# Mutating a nanobody against L-threonylcarbamoyladenylate synthase

Target, L-threonylcarbamoyladenylate synthase from Seleniivibrio: MLIAPLRNLSEIFRQALRQGEPVIFPTDTIYGIGAPLSDKKANEKIFEIKGRDRTKPFPVLISSFSQAEELAHFDEHQKKIMDFLWSKGSFTIILKAGKGVEGLYTLDGNIALRVPFMPVLRQIIDKTGAISATSANLSGVEYCGDFKTILNTFKDLVHYYSFQDITGQNSSVIIDLTHPKPILIRGVFDIETLSRI

Starting nanobody, numbered sequentially along the chain: EVQLVESGGGLVQPGGSLRLSCAASDYTFRYLDMGWYRQAPGKGREFVAAIYGGGRTNYADSVKGRFTISRDNSKNTVYLQMNSLRAEDTAVYYCAATFPFDDATFYWGQGTQVTVSS

Predicted starting complex, target first:
């Protein structure tokens, strides 16, 4: 079992890749379980570890529009909205998935992307590429943000951990841009502000 | 916050049918992932069926071909049509909701009892 601070996350992912293993790590919202998208074996293991329905994909963390363009389709208007939202906070944005994006990350041709509102994590993603991330809980069990509880829950299933004190406790806001008008799916946000963009 | 209310449970003979309903309070219902779970006496809660916001469904192997999940977005309601009921289907049935791409939080109804006996 390897446990290290957030600043070592790139090295933790690299070591976990040798074993095809996912990583539990802090984000700008809650603790996630995930792997770089290039680690296909680790990403498939996440469904087994969580007991998650394989037809229910999880979000992808990115650090740039270059990474977004590899994973999703969006026009210039959608891009302005994405830029606005990701400059303001922790937003998960549902977009039409790019051609060739793996089914593990798509639902009905759509993908969920988020730029973390957390500079250190964005810098790590710059080096690793896009990272899958879903909540660090067993599916059907309420998420608990305590690292000791997370460790006890997963200690026999997950062997790579990064930690940091998380100041935020709320999941991201979810906005769907796959329709003619933006739709607020989860969270508190005045969706009408987007009509001015 | 999502509030869920189940109805339609009851006593039915083996081979019979029941239709469960779950009304949701949230106007974003058509985007929610909805499901049914059940808990028999002395057992853990087990997955029965799910219907996602886009209409795709998933079923536990034990109910495939007998149960059908559906939704009516105009009524903010999800249904479970249960046919060819067996004694082992006896349980409290719970409606559940989650957001797309998320399983950090499940919203649960109060449950409705289904009893299959002669």
């Amino acid at each position: 079992m390897l446990i290290a601070p957030l600043r070592n996350l790139s090295e933790i992912f690299r070591q976990a890749l040798r074993q095809g293993e996912p990583v539990i790590f802090p984000t700008d919202t809650i603790y996630g379980i995930g792997a770089p998208l290039s680690d296909k074996k680790a990403n498939e293991k996440i469904f087994e570890i969580k007991g998650r329905d394989r037809t229910k994909p999880f979000p992808v963390l990115i650090s740039s529009f270059s990474q977004a363009e590899e994973l999703a389709h969006f026009d210039e208007h959608q891009k302005k909205i994405m830029d606005f939202l990701w400059s303001k906070g922790s937003f998960t944005i549902i977009l039409k998935a790019g051609k060739g994006v793996e089914g593990l990350y798509t639902l009905d041709g759509n993908i969920a992307l988020r730029v973390p509102f957390m500079p250190v994590l964005r810098q790590i993603i710059d080096k690793t590429g896009a990272i899958s991330a879903t909540s660090a809980n067993l599916s059907g069990v309420e998420y608990c943000g305590d690292f000791k509880t997370i460790l006890n829950t997963f200690k026999d299933l997950v062997h790579y951990y990064s930690f940091q004190d998380i100041t935020g406790q709320n999941s991201s806001v979810i906005i769907d841009l796959t329709h003619p008008k933006p739709i607020l799916i989860r969270g508190v946000f005045d969706i009408e502000t987007l009509s001015r963009i | 916050e999502v509030q869920l209310v189940e109805s339609g449970g009851g006593l039915v003979q083996p081979g019979g049918s029941l239709r469960l309903s779950c009304a949701a309070s949230d106007y974003t219902f058509r985007y929610l992932d909805m499901g049914w779970y059940r808990q028999a006496p002395g057992k853990g809660r087990e997955f029965v069926a799910a219907i996602y916001g886009g209409g795709r469904t998933n079923y536990a192997d034990s109910v495939k071909g007998r149960f059908t999940i559906s939704r009516d977005n105009s009524k903010n309601t999800v249904y479970l049509q249960m046919n060819s009921l067996r004694a082992e289907d006896t349980a409290v049935y719970y409606c559940a909701a989650t957001f797309p791409f998320d399983d950090a939080t499940f919203y649960w109804g109060q449950g409705t009892q289904v009893t299959v006996s002669s």

All structures and binding outcomes described here were computed predictions, not measurements.

1. The F99D/F106R mutant was predicted to bind less strongly than the starting nanobody, which served as the baseline. In CDR3, F99 had rested against target I185 and R186. Aspartate formed a salt bridge with R186 but gave up I185, while R106 only grazed target G140, where phenylalanine had packed. The new charge pair may not have repaid the lost nonpolar contact, although the whole nanobody also shifted, which blurred the cause.

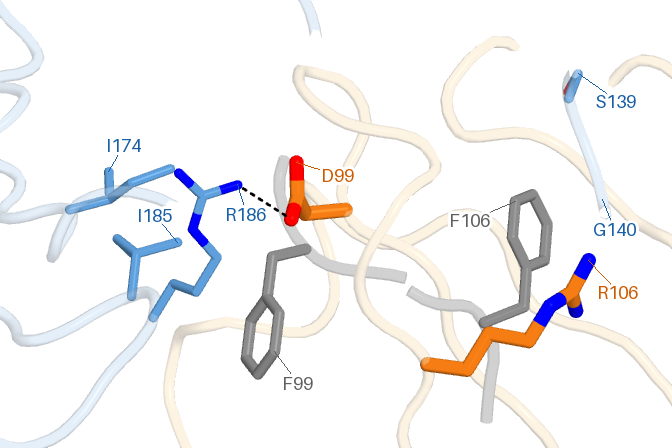
F99D and F106R are shown with old side chains in gray, new ones in orange, and target S139, G140, I174, I185 and R186 in blue. Here and below, any dashes link polar atoms that lie close in one sampled model; the text counts only contacts that most of the models share.

2. Next came N58D with D103L, which greatly hurt predicted binding. In CDR2, N58 had hydrogen-bonded to target D53. In CDR3, D103 had formed salt bridges with target K50 and R52 and hydrogen bonds with S135 and S139. The mutant could not be placed reliably on the target, so its contacts were unknown. Leucine could supply none of that side-chain bonding, and D58 may have repelled target D53.

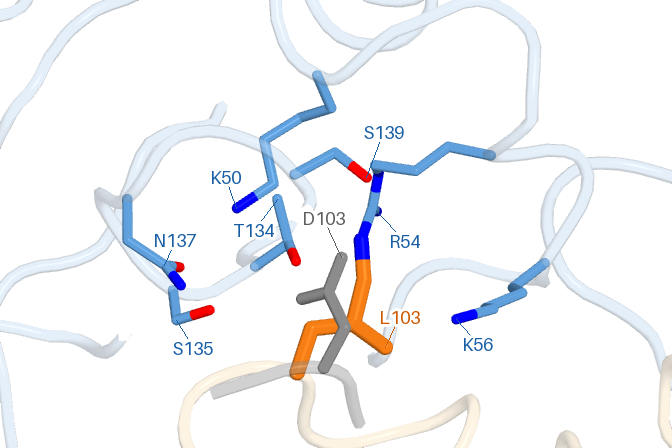
D103L is shown with target K50, K56, S135, N137 and S139.

3. Carrying T98K and D103Y, both in CDR3, the nanobody was predicted to bind far worse than the baseline. Again, no dependable model of the complex emerged. T98 had hydrogen-bonded to target K56, so lysine there may have brought like charges together. Tyrosine at 103 put a bulky neutral ring where a small acid had met target K50 and R52. Either mutation could have caused the loss.

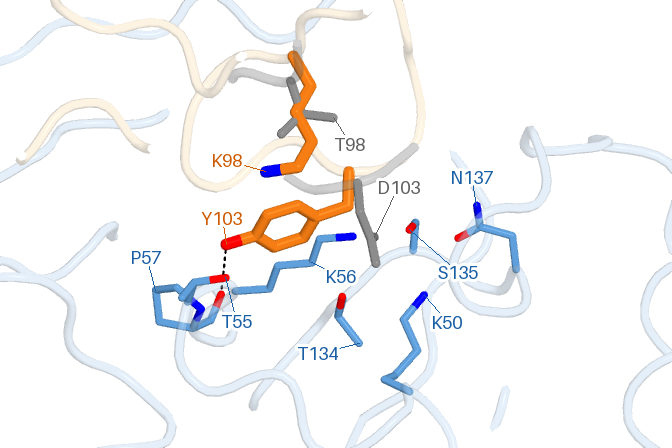
D103Y and T98K are shown with target K50, T55, K56, S135 and N137.

4. The P100A/F101W mutant bound the target better, according to the prediction. In CDR3, F101 had occupied a largely nonpolar pocket formed by target P57, P59, I94, L107, I111 and A112. Tryptophan kept those neighbors and also reached F58 and N110, suggesting that the larger ring filled the space better. A100 traded proline's contact with target I185 for a backbone hydrogen bond to K56. Elsewhere, binder Y31 gained a hydrogen bond to target D176, while binder N58 and T98 lost theirs. Both mutations entered the baseline, their separate contributions unknown.

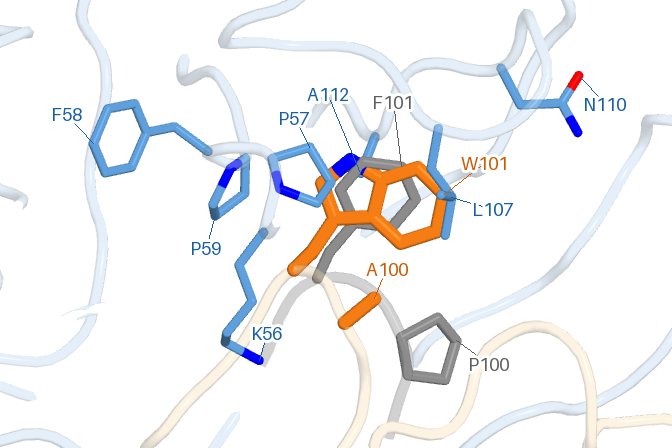
F101W and P100A are shown with target K56, P57, F58, P59, L107, N110 and A112.

5. In the presence of F99E and Y107W, both in CDR3, modelled binding appeared diminished. F99 had covered target I174, I185 and R186, whereas glutamate retained only I174 from that patch. Binder W107 came closer to target R186 than tyrosine had, but binder D102 lost its backbone hydrogen bond to target K56. As with F99D, an acid seemed a poor match for a surface built largely of isoleucines.

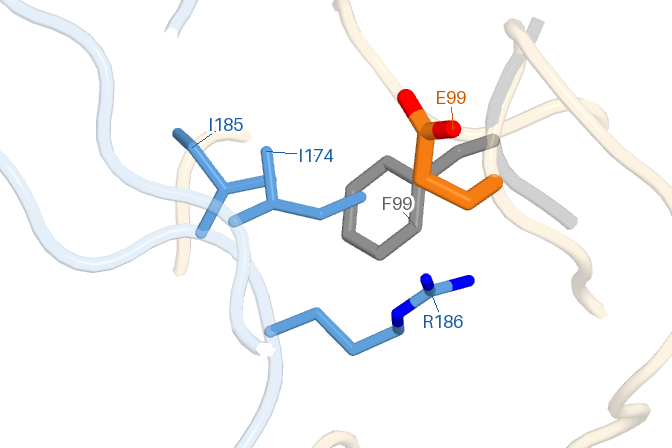
F99E is shown with target I174, I185 and R186.

6. R30N and F99W were assessed together, and the mutant was predicted to perform like the baseline. In CDR1, R30 had made a salt bridge to target D108 and a hydrogen bond to H179, and asparagine found no lasting partner. W99 reproduced phenylalanine's contacts with target I174, I185 and R186. Either the arginine contributed little or the larger ring offset its loss. Neither mutation was kept.

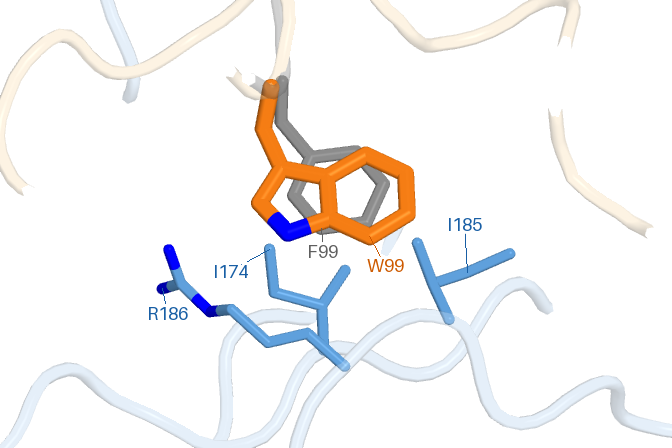
F99W is shown beside target I174, I185 and R186.

7. The F99M/D103T mutant was computed to bind less strongly than the baseline. Of phenylalanine's target partners, methionine retained only I185. T103 hydrogen-bonded to target K50 and S135 and kept the backbone bond to N137, but lacked aspartate's salt bridges to K50, R52 and K56. Thinner packing at 99 and the missing charge at 103 were both plausible causes.

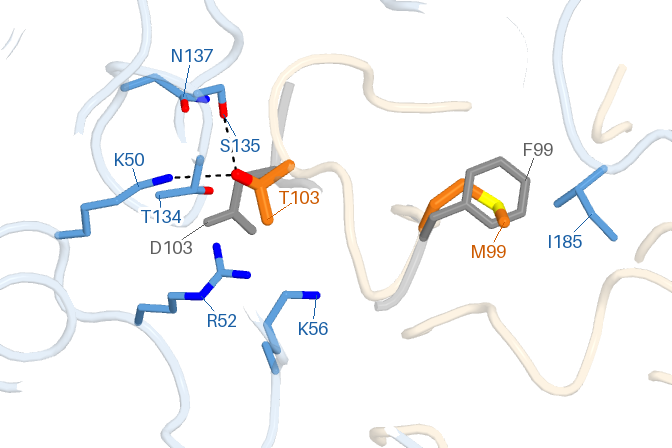
D103T and F99M are shown with target K50, R52, K56, S135, N137 and I185.

8. Y31W with D103S left predicted binding about unchanged. In CDR1, tryptophan kept tyrosine's contacts with target I94, D176 and I185, lost its hydrogen bond to N110, and added packing against L107 and N110. Serine, like threonine, replaced the salt bridges with hydrogen bonds to target K50 and S135. A charge at 103 therefore seemed dispensable in this pairing, perhaps because serine fitted the polar site or because W31 compensated. The baseline stayed as it was.

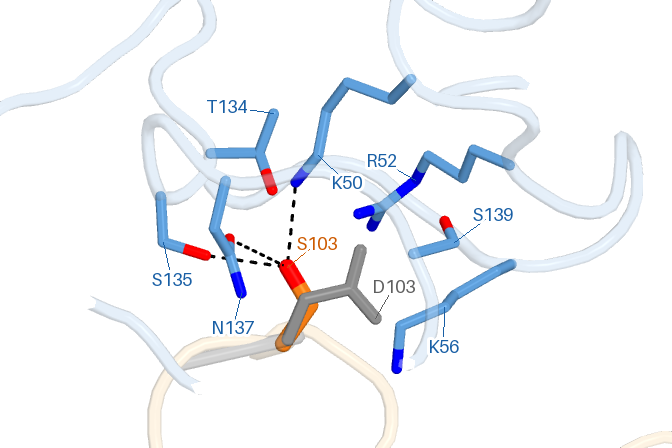
D103S is shown with target K50, R52, K56, S135, N137 and S139.

9. Carrying G54S and T98Q, the nanobody was predicted to bind better than the baseline. In CDR2, G54 had made no consistent contact, whereas serine sat against target T55 and hydrogen-bonded to it. Residue 98 only brushed target K56 before and after. Binder D103 also gained packing against target K56 and a backbone hydrogen bond to S135. The contacts pointed to the small polar serine as the likelier contributor, but it was not tested alone. Both mutations were carried forward.

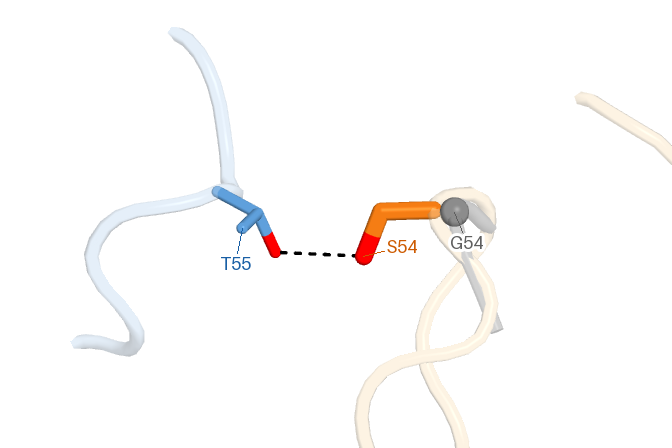
G54S is shown beside target T55.

10. The F99L/D103Q mutant bound the target far worse in the prediction. Leucine still lay against target I185 and R186, but binder residues 99 and 102 lost their backbone hydrogen bonds to target K56. Q103 touched target R52 and K56 without aspartate's salt bridges or its hydrogen bonds to S135 and S139. Given the milder results with serine and threonine, glutamine's length may have mattered as well as its neutrality.

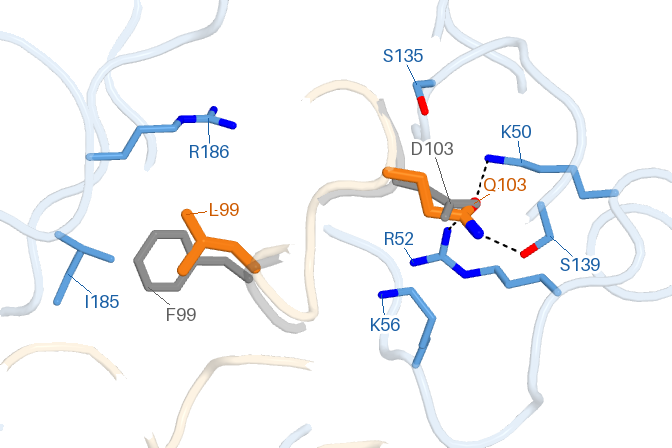
D103Q and F99L are shown with target K50, R52, K56, S135, S139, I185 and R186.

11. With A100Q and F106Y present in CDR3, computed binding appeared unaffected. Q100 kept the backbone hydrogen bond to target K56, which did not call for a particular side chain, and leaned on L107 instead of P57. Y106 stayed against target G140 and hydrogen-bonded to its backbone, but no longer packed against E142. These looked like even trades, and neither mutation was retained.

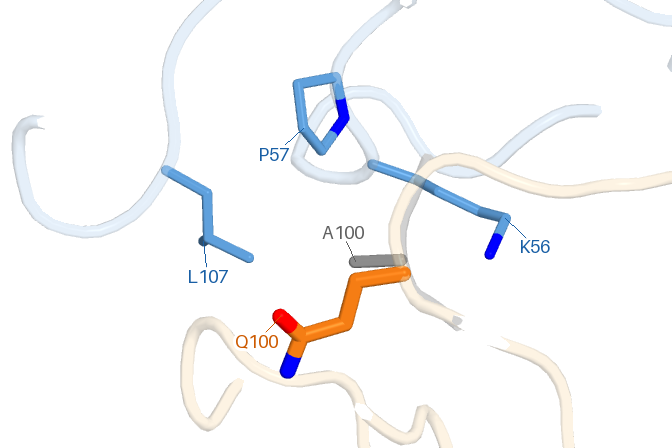
A100Q is shown with target K56, P57 and L107.

12. Y52R and F106H were assessed, and the mutant was predicted to underperform the baseline. In CDR2, Y52 had lain against target D53 and K56. Arginine formed a salt bridge with D53 but left K56. Histidine did not maintain phenylalanine's contacts with target G140 and E142, and nearby binder A104 lost its backbone pairing with target Y143. Loosening this end of CDR3 may have outweighed the added salt bridge.

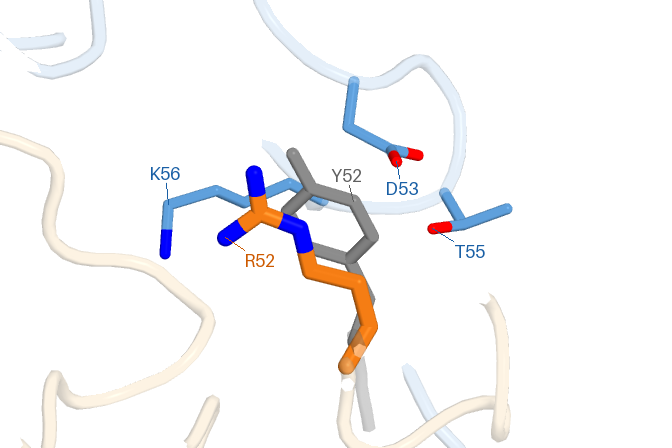
Y52R is shown with target D53, T55 and K56.

13. The R30S/F106D mutant was modelled as binding less strongly than the baseline. Binder R30 only skimmed the target in this baseline, and serine did much the same. Aspartate at 106 lost the ring's packing against target G140 and E142, and may have been repelled by that glutamate. Binder F99 also lost its backbone hydrogen bond to target K56. Position 106 seemed the likelier source of the decline.

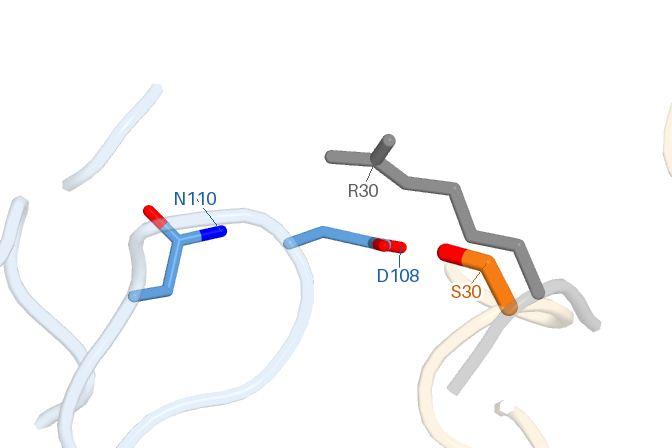
R30S is shown with target D108 and N110.

14. Y31F with D102S made no clear difference to predicted binding. Lacking the hydroxyl, F31 lost the hydrogen bond to target N110 but packed against I94, N110 and D176. In CDR3, S102 gave up the salt bridge to target R186 while keeping the backbone bond to K56. That salt bridge was either minor or offset by new contacts, including a hydrogen bond from binder R30 to target T178. The baseline was unchanged.

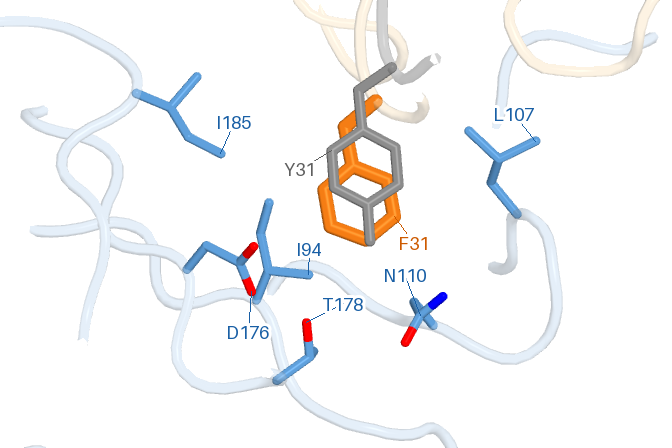
Y31F is shown with target I94, L107, N110, D176, T178 and I185.

15. Carrying D33Q and F106W, the nanobody was expected to bind worse than the baseline. In CDR1, glutamine still touched target K56 but could not replace aspartate's salt bridge, and binder F99 and A100 lost their backbone hydrogen bonds to the same lysine. W106 scarcely reached target G140, so an aromatic ring alone seemed insufficient there. A new salt bridge from binder D103 to target K56 apparently did not cover these losses.

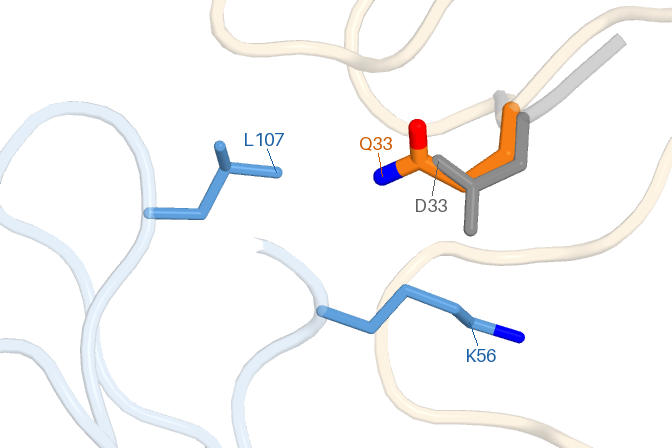
D33Q is shown with target K56 and L107.

16. The G53A/F99I mutant bound the target better, as modelled. In CDR2, alanine's added methyl group allowed packing against target L107, which glycine had hardly reached. I99 contacted target I174 as well as I185 and R186, although its backbone hydrogen bond to K56 was lost. A branched aliphatic side chain plausibly suited this nonpolar patch, but the gain could not be assigned to either mutation alone. Both were kept.

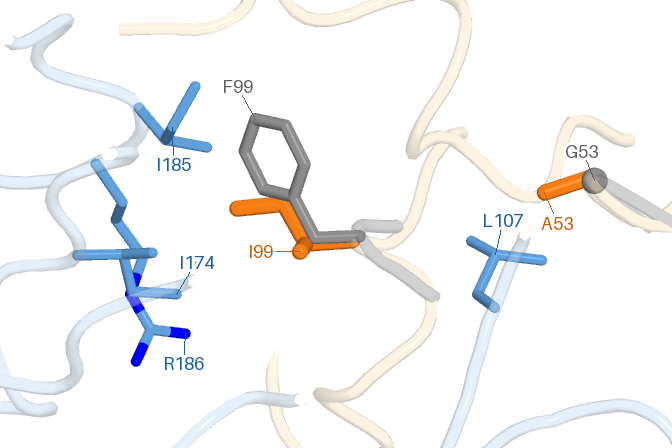
F99I and G53A are shown with target L107, I174, I185 and R186.

The best design overall was mutant 16, which carried G53A, G54S, T98Q, F99I, P100A and F101W. It was predicted to bind far better than the starting nanobody, and its interface was modelled with confidence.

Final sequence: EVQLVESGGGLVQPGGSLRLSCAASDYTFRYLDMGWYRQAPGKGREFVAAIYASGRTNYADSVKGRFTISRDNSKNTVYLQMNSLRAEDTAVYYCAAQIAWDDATFYWGQGTQVTVSS

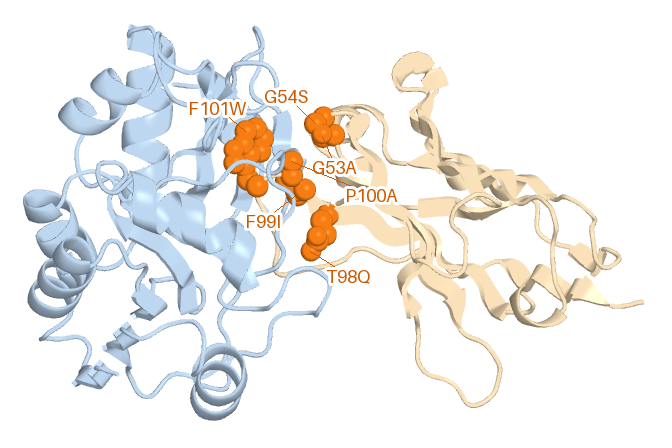
The whole final complex is shown with the target in pale blue, the nanobody in pale orange and side chains that differ from the start as orange spheres.

Against this target, the predictions favored a CDR3 that combined nonpolar packing with a compact polar anchor. Binder W101 filled the pocket around target P57, P59, I94 and L107, and I99 covered target I174, I185 and R186, where phenylalanine and tryptophan also fitted. Binder D103 paired with target K50 and R52, and phenylalanine or tyrosine at binder 106 lay against target G140. Backbone hydrogen bonds tied binder A100 and D102 to target K56, and binder A104 to target S135 and Y143.

In the other loops, the favored designs had an aromatic residue at 31 near target I94 and D176, aspartate at 33 for target K56, and tyrosine at 52 against target D53 and K56. Small side chains, alanine at 53 and serine at 54, reached target L107 and T55. The side chains at binder 30, 100 and 102 appeared more negotiable.

Because every mutant carried a pair of mutations, the cautions for individual positions remained inferences. The predictions argued most strongly against larger neutral residues at binder 103, since leucine, tyrosine and glutamine each accompanied a large loss. They also disfavored mutants that put an acid at 99, removed the charge at 33, or gave up the packing at 106, even when a new salt bridge formed in exchange.